Designing a nanobody against a Bacillaceae glutaredoxin

The target is a glutaredoxin family protein from Bacillaceae: MNYILYTIDGCSKCHMARKHLLEENIPFLEINILKNPSAAIQLKKKMKEIIAPVLVSDDRIIVGSDILLMKGEIR

The starting nanobody, numbered sequentially along its chain, is: QVQLQESGGGLVQPGGSLTLSCAASGYTSSINAYGWFRQAPGKENEGVAAIFVSIGDTTYADSVKGRFTISRDNAKDTVYLRMNSLKPEDTAIYYCASSDSFGPRREFYDYWGQGTQVTVSS

Computed backbone of the complex, before any changes:
Amino acid sequence: MNYILYTIDGCSKCHMARKHLLEENIPFLEINILKNPSAAIQLKKKMKEIIAPVLVSDDRIIVGSDILLMKGEIR
Amino acid sequence: QVQLQESGGGLVQPGGSLTLSCAASGYTSSINAYGWFRQAPGKENEGVAAIFVSIGDTTYADSVKGRFTISRDNAKDTVYLRMNSLKPEDTAIYYCASSDSFGPRREFYDYWGQGTQVTVSS
């Protein structure tokens, strides 16, 4: 279980994504890319663009409002 | 609660230059990204350029790279699109848009201006 949620300050879509992941009991680490410039570089390298919110794991990338469609494994 | 007003559109000959401006007002401290989009007759709305406010990063559609430059005046809540080497296929209504998130795609943009016409014709 290795999801990273990339966010920025003042982002309503980021807040909604965080809230949804918590409500669905989906574990994640949050990285604020405004406070971690190396994370922004890594994200652009992986995605070819800087996006927030985005949820990333080894085998999945879920962008923006698609995060709100995720369901916890034990529902 | 954000208003955007474009200006600077007009008629220009092929090879010419034009600079569009977008003035933001209202709750502008919430803006994390500005984008320029365009729509030609019979075509889908397409992203042209975006600037991400706090990190200063920019992105461009492949069709305009090297010809168009997006920039922002930090003090004035104003964004510009400098368009050089204009071609007839650049003819479109150009829209300024803003977002409180980061993304180049239209789905990330919550507030939109009314548009300004750019016509490239001999």
């Amino acid at each position: 279980m290795n999801y990273i949620l990339y966010t920025i300050d003042g982002c309503s879509k980021c807040h909604m994504a965080r809230k949804h992941l918590l409500e669905e009991n989906i574990p994640f680490l949050e990285i604020n890319i405004l406070k971690n410039p190396s994370a922004a570089i890594q994200l652009k390298k992986k995605m070819k663009e800087i996006i927030a919110p985005v949820l990333v794991s080894d085998d999945r990338i879920i962008v923006g409002s698609d995060i709100l469609l995720m369901k916890g494994e034990i529902r | 609660q954000v208003q955007l007003q474009e200006s600077g559109g007009g008629l220009v000959q092929p090879g010419g230059s034009l600079t569009l401006s977008c003035a933001a007002s209202g709750y502008t401290s919430s803006i994390n990204a500005y984008g320029w989009f365009r729509q030609a007759p019979g075509k889908e709305n397409e992203g042209v350029a975006a600037i991400f406010v706090s990190i200063g990063d920019t992105t461009y559609a492949d069709s305009v790279k090297g010809r168009f430059t997006i920039s922002r005046d930090n003090a004035k809540d104003t964004v510009y699109l400098r368009m050089n080497s204009l071609k007839p296929e650049d003819t479109a209504i150009y829209y300024c848009a803003s977002s409180d998130s980061f993304g180049p795609r239209r789905e990330f943009y919550d507030y939109w201006g009314q548009g300004t016409q750019v016509t490239v014709s001999s």

Every structure and binding effect described here is a computer prediction, not a measurement.

Problem: What happens when the nanobody's CDR3 takes S99F, F102V and E107T together?

Solution: The variant ranks worse, has no reliable pose, and is dropped. S99 and E107 only graze target K13, whereas F102 lies against target I8, I33, L34, I50 and I51 and forms a backbone hydrogen bond with target A52. Valine may be too small for that hydrophobic patch, but the trial cannot separate the three mutations.

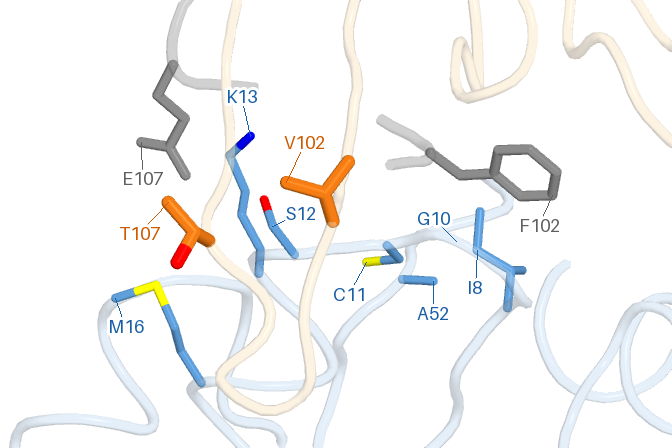
F102V and E107T overlaid on the parent's pose near target I8, K13 and A52, with old side chains gray, new ones orange and target residues blue. Here and below, any dashes link polar atoms that lie close in one sampled model; the discussion ignores those that don't recur across predictions.

Problem: How does T58A in CDR2 fare alongside S101E and F102G in CDR3?

Solution: The rank is about the same, and the parent sequence stays. The nanobody adopts a different pose, in which none of the three new residues keeps a steady target contact. The tie therefore says little about how much F102 matters in the original pose.

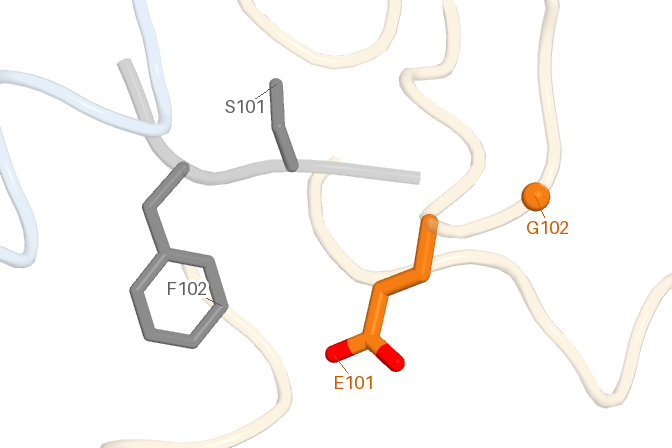
F102G and S101E, with the old binder overlaid on the new pose and no target residue close enough to draw.

Problem: What does F108I do on its own in CDR3?

Solution: It is inferior by the score and is not kept. F108 rests on target I51, V63 and G64, and with isoleucine the model finds no dependable pose. A branched chain probably cannot cover this surface as a flat ring does.

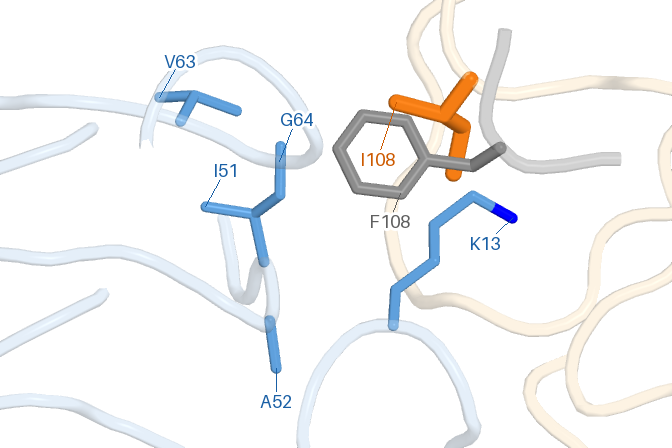
F108I beside target I51, V63 and G64.

Problem: Where does F52G in CDR2, with S99Q and R105G in CDR3, leave the design?

Solution: It ranks far worse, so the parent sequence stands. The variant, whose pose is uncertain, gives up R105's salt bridge to target E49 and F52's light contact with target I50. Two new glycines could also loosen the loops, though no single cause is isolated.

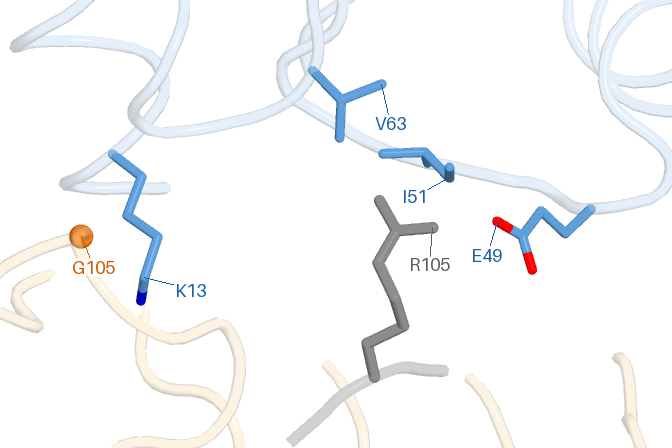
R105G overlaid on the parent's pose near target E49, I51 and V63.

Problem: What follows from G103S, next to F102 in CDR3?

Solution: The modelled interface improves greatly, and this becomes the parent sequence. G103 brushes target I50, and serine brushes both I50 and I51. Larger changes appear nearby: R105 now leans on target I51, and F108 gains a backbone hydrogen bond with target K13. Serine may steady the loop, being less flexible than glycine yet still small.

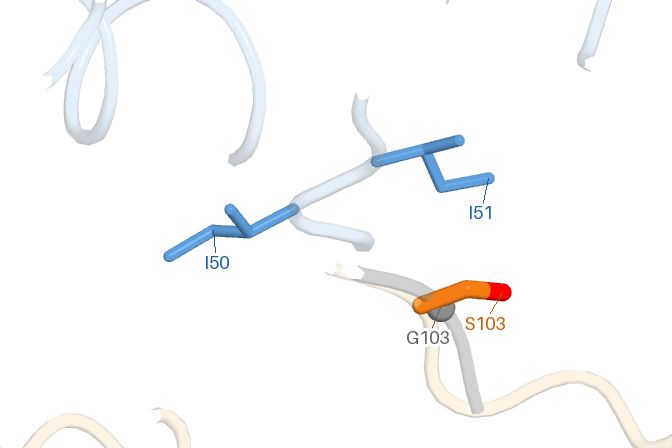
G103S beside target I50 and I51.

Problem: With S103 in place, what comes of N32G in CDR1 plus S101N and F108M in CDR3?

Solution: The combination is far inferior by the score and is discarded. N32 sits against target I8 and hydrogen-bonds to the backbone of target D9, which takes a side chain that glycine lacks. F108's ring also goes, and S101 grows. Any of these could explain why no clear pose emerges.

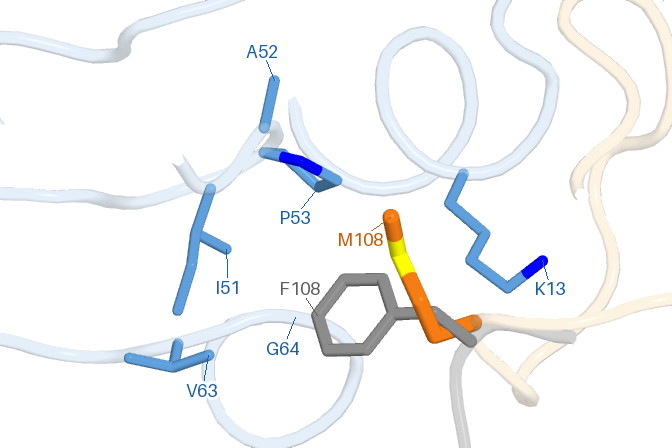
F108M overlaid on the parent's pose near target K13, I51, V63 and G64.

Problem: How does the design respond to N32Y alone?

Solution: The modelled interface deteriorates sharply, with no trustworthy pose, and N32 stays. Tyrosine can form hydrogen bonds, but its hydroxyl lies much farther out than asparagine's amide. The site beside target I8 and D9 seems to suit a short polar group.

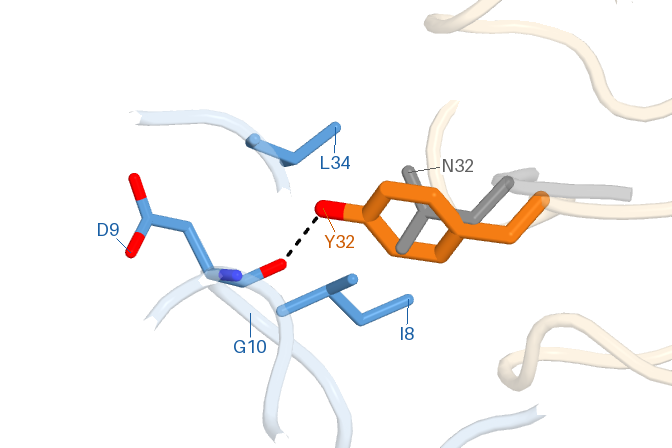
N32Y beside target I8, D9 and G10.

Problem: What is the effect of S54W in CDR2 with D100L and F108I in CDR3?

Solution: This variant ranks far worse and is set aside without a settled pose. D100 contacts target C11 and hydrogen-bonds to target S12, including its backbone, and leucine's side chain cannot make such bonds. Tryptophan adds bulk where S54 just reaches target L34. F108I already ranks worse alone, so the cost of the other two is unknown.

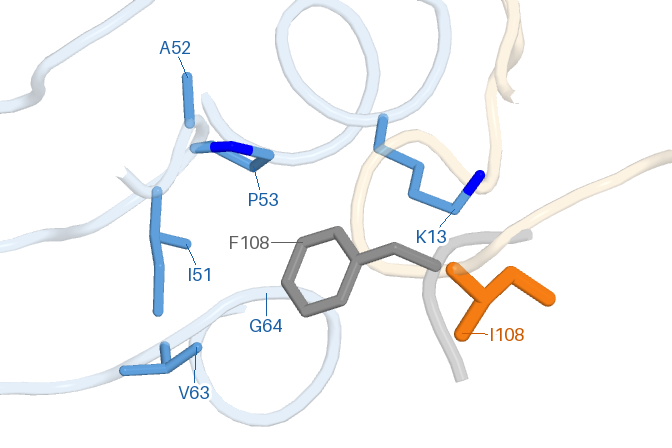
F108I overlaid on the parent's pose near target K13, I51, V63 and G64.

Problem: How does D57V in CDR2 compare with the parent sequence?

Solution: It is superior by the score and is carried forward. D57 forms a salt bridge with target K44 and presses against target I50. Valine loses the bridge and only skims I50, while S103 settles more closely on target I51. These contacts do not fully explain the gain, though an exposed salt bridge often contributes little because water competes for both charges.

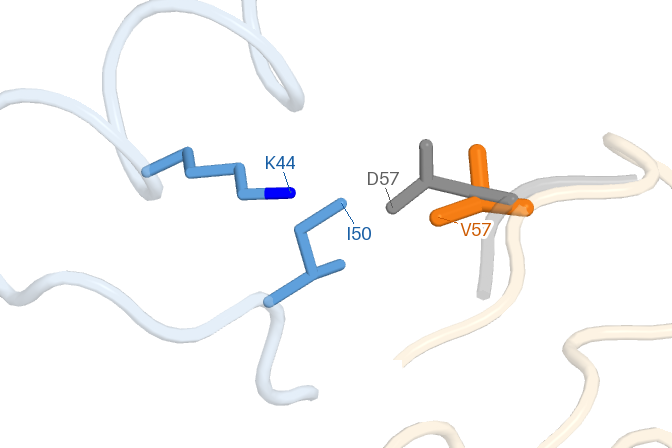
D57V beside target K44 and I50.

Problem: What do F52Y and S54P in CDR2 bring when joined by D110N in CDR3?

Solution: The variant ranks better, and all three enter the parent sequence. Y52 keeps the ring's contact with target I50 and adds a hydrogen bond to its backbone, presumably through the new hydroxyl. P54 rests on target L34, which serine hardly reaches. F102 gains contact with target I33 and I51, and P104 with I51. Meanwhile N110 gives up the salt bridge to target K13, and F108 loses its hydrogen bond there. The closer nonpolar fit plausibly outweighs these losses, but no mutation can take sole credit.

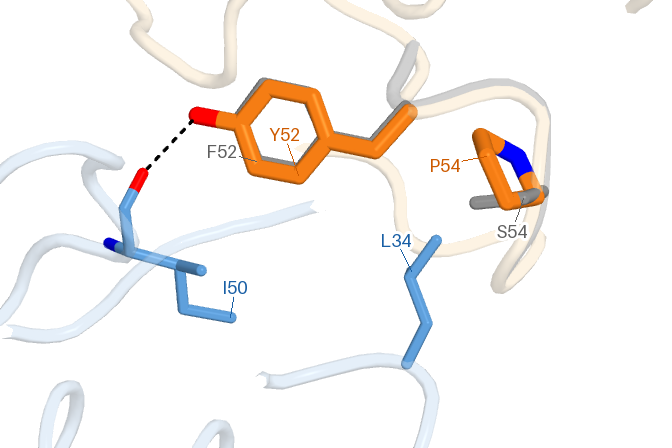
F52Y and S54P beside target L34 and I50.

Problem: What happens with F102K in this parent sequence?

Solution: By the score it is far inferior, and it is rejected. F102 is surrounded by target I8, I33, L34 and I51. Lysine would put a charge among these oily side chains, a likely reason that no convincing pose is found.

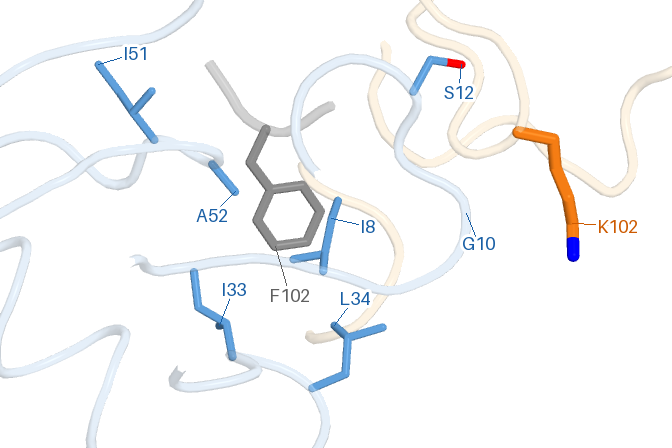
F102K overlaid on the parent's pose near target I8, I33, L34, I51 and A52.

Problem: How does F108L fare?

Solution: It ranks far worse, and F108 remains. The ring now spans target K13, I51, V63 and G64, while the leucine variant cannot be placed reliably. As with isoleucine, a hydrophobic side chain alone does not appear to be enough.

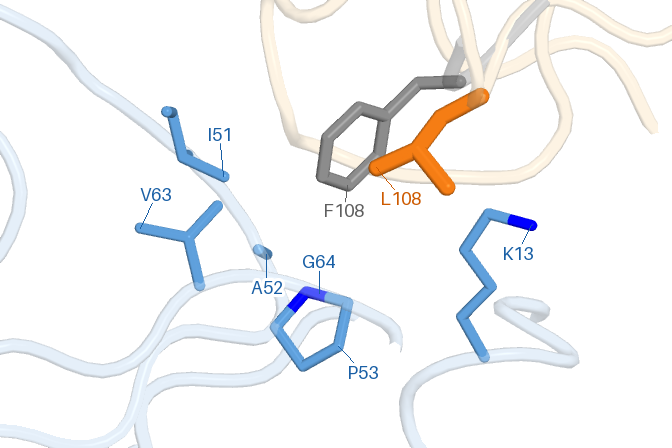
F108L overlaid on the parent's pose near target K13, I51, V63 and G64.

Problem: What does S101N do by itself?

Solution: The modelled interface deteriorates badly, leaving the pose in doubt, so serine stays. S101 makes only glancing contact with target I8, C11, K13 and A52. Those contacts do not explain so large a loss, but in this pose there may be little room for a longer side chain.

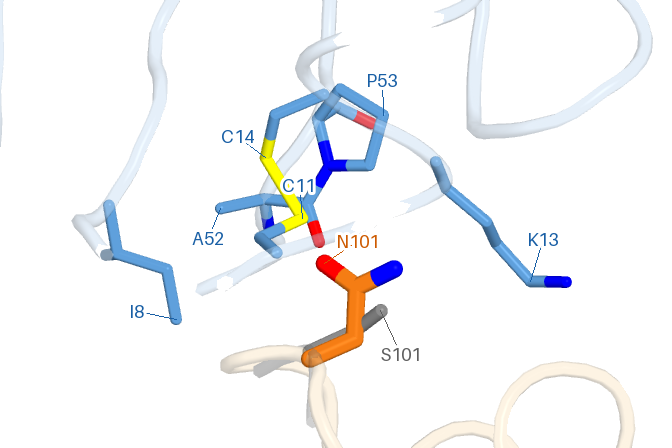
S101N overlaid on the parent's pose near target I8, C11, K13 and A52.

Problem: What is the result of F102I?

Solution: The design ranks far worse and has no firm pose, so F102 is retained. Isoleucine matches the chemistry of target I8, I33, L34 and I51 but lacks the ring's reach. Branching close to the main chain might also disturb the backbone hydrogen bond with target A52.

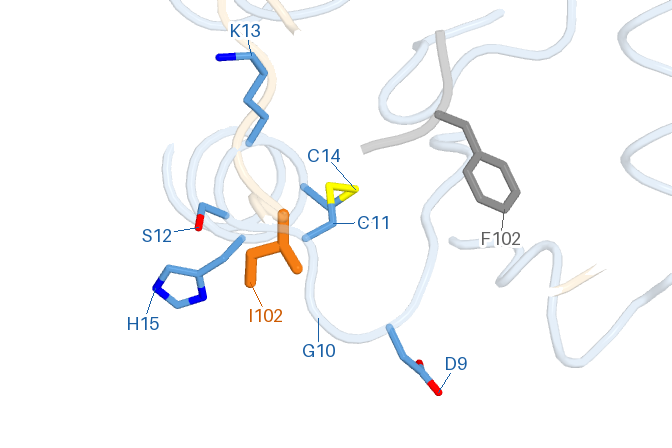
F102I overlaid on the parent's pose near target G10, C11, S12 and K13.

Problem: How does the interface take F108D?

Solution: This mutation is far inferior by the score and is not adopted. Aspartate could in principle pair with target K13, but no credible pose results. A short, charged side chain seems a poor substitute for a ring over target I51, V63 and G64.

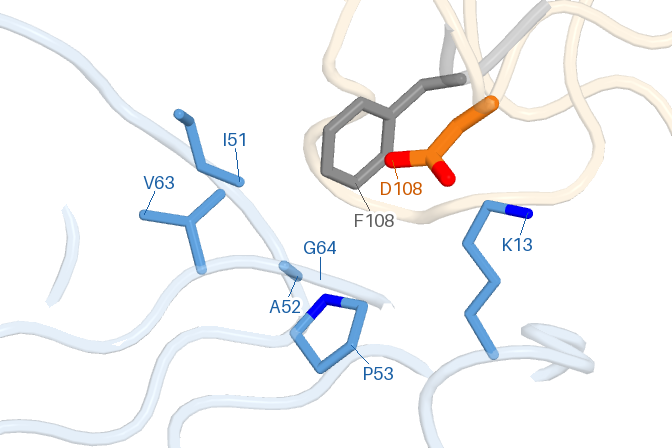
F108D overlaid on the parent's pose near target K13, I51, V63 and G64.

Problem: What comes of S103M?

Solution: The variant ranks far worse, with no well-defined pose, and S103 stays. Serine lies at the edge of target I50 and I51. Methionine is hydrophobic like them but probably too long for the space, which is consistent with the better showing of both glycine and serine.

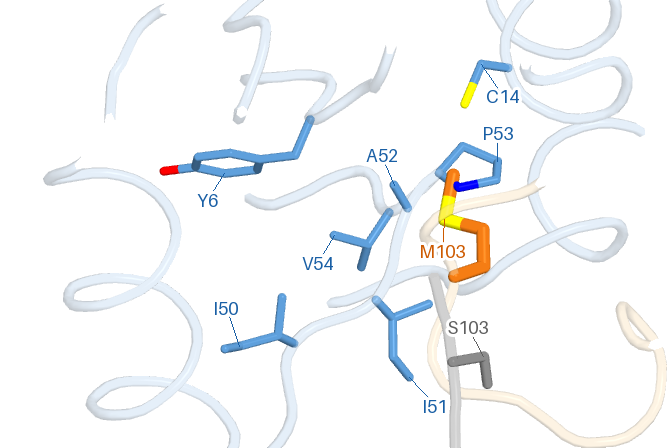
S103M overlaid on the parent's pose near target I50, I51, A52 and P53.

The best design carries F52Y, S54P, D57V, G103S and D110N, ranks far better than the start, and has a confidently predicted interface: QVQLQESGGGLVQPGGSLTLSCAASGYTSSINAYGWFRQAPGKENEGVAAIYVPIGVTTYADSVKGRFTISRDNAKDTVYLRMNSLKPEDTAIYYCASSDSFSPRREFYNYWGQGTQVTVSS

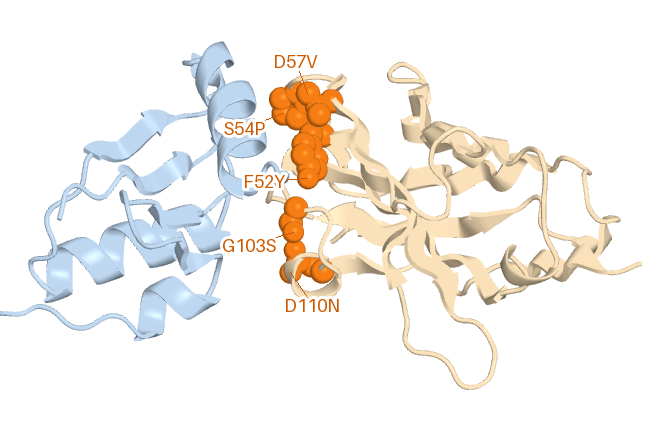
The whole final complex, with the target pale blue, the binder pale orange and side chains that differ from the start as orange spheres.

In this pose, the predictions favor two phenylalanines in the binder's CDR3: F102 among target I8, I33, L34 and I51, and F108 across target K13, I51, V63 and G64. They also favor serine at binder positions 101 and 103 and a short polar N32 by the backbone of target D9. Binder D100 bonds to target S12 and binder R105 pairs with target E49, although neither is tested alone. In CDR2, the favored combination places Y52 on target I50 and P54 on target L34, with valine at 57. The salt bridges from binder positions 57 and 110 appear dispensable. The changes to avoid are aliphatic or charged replacements for the two CDR3 rings and added bulk at binder positions 32, 101 and 103.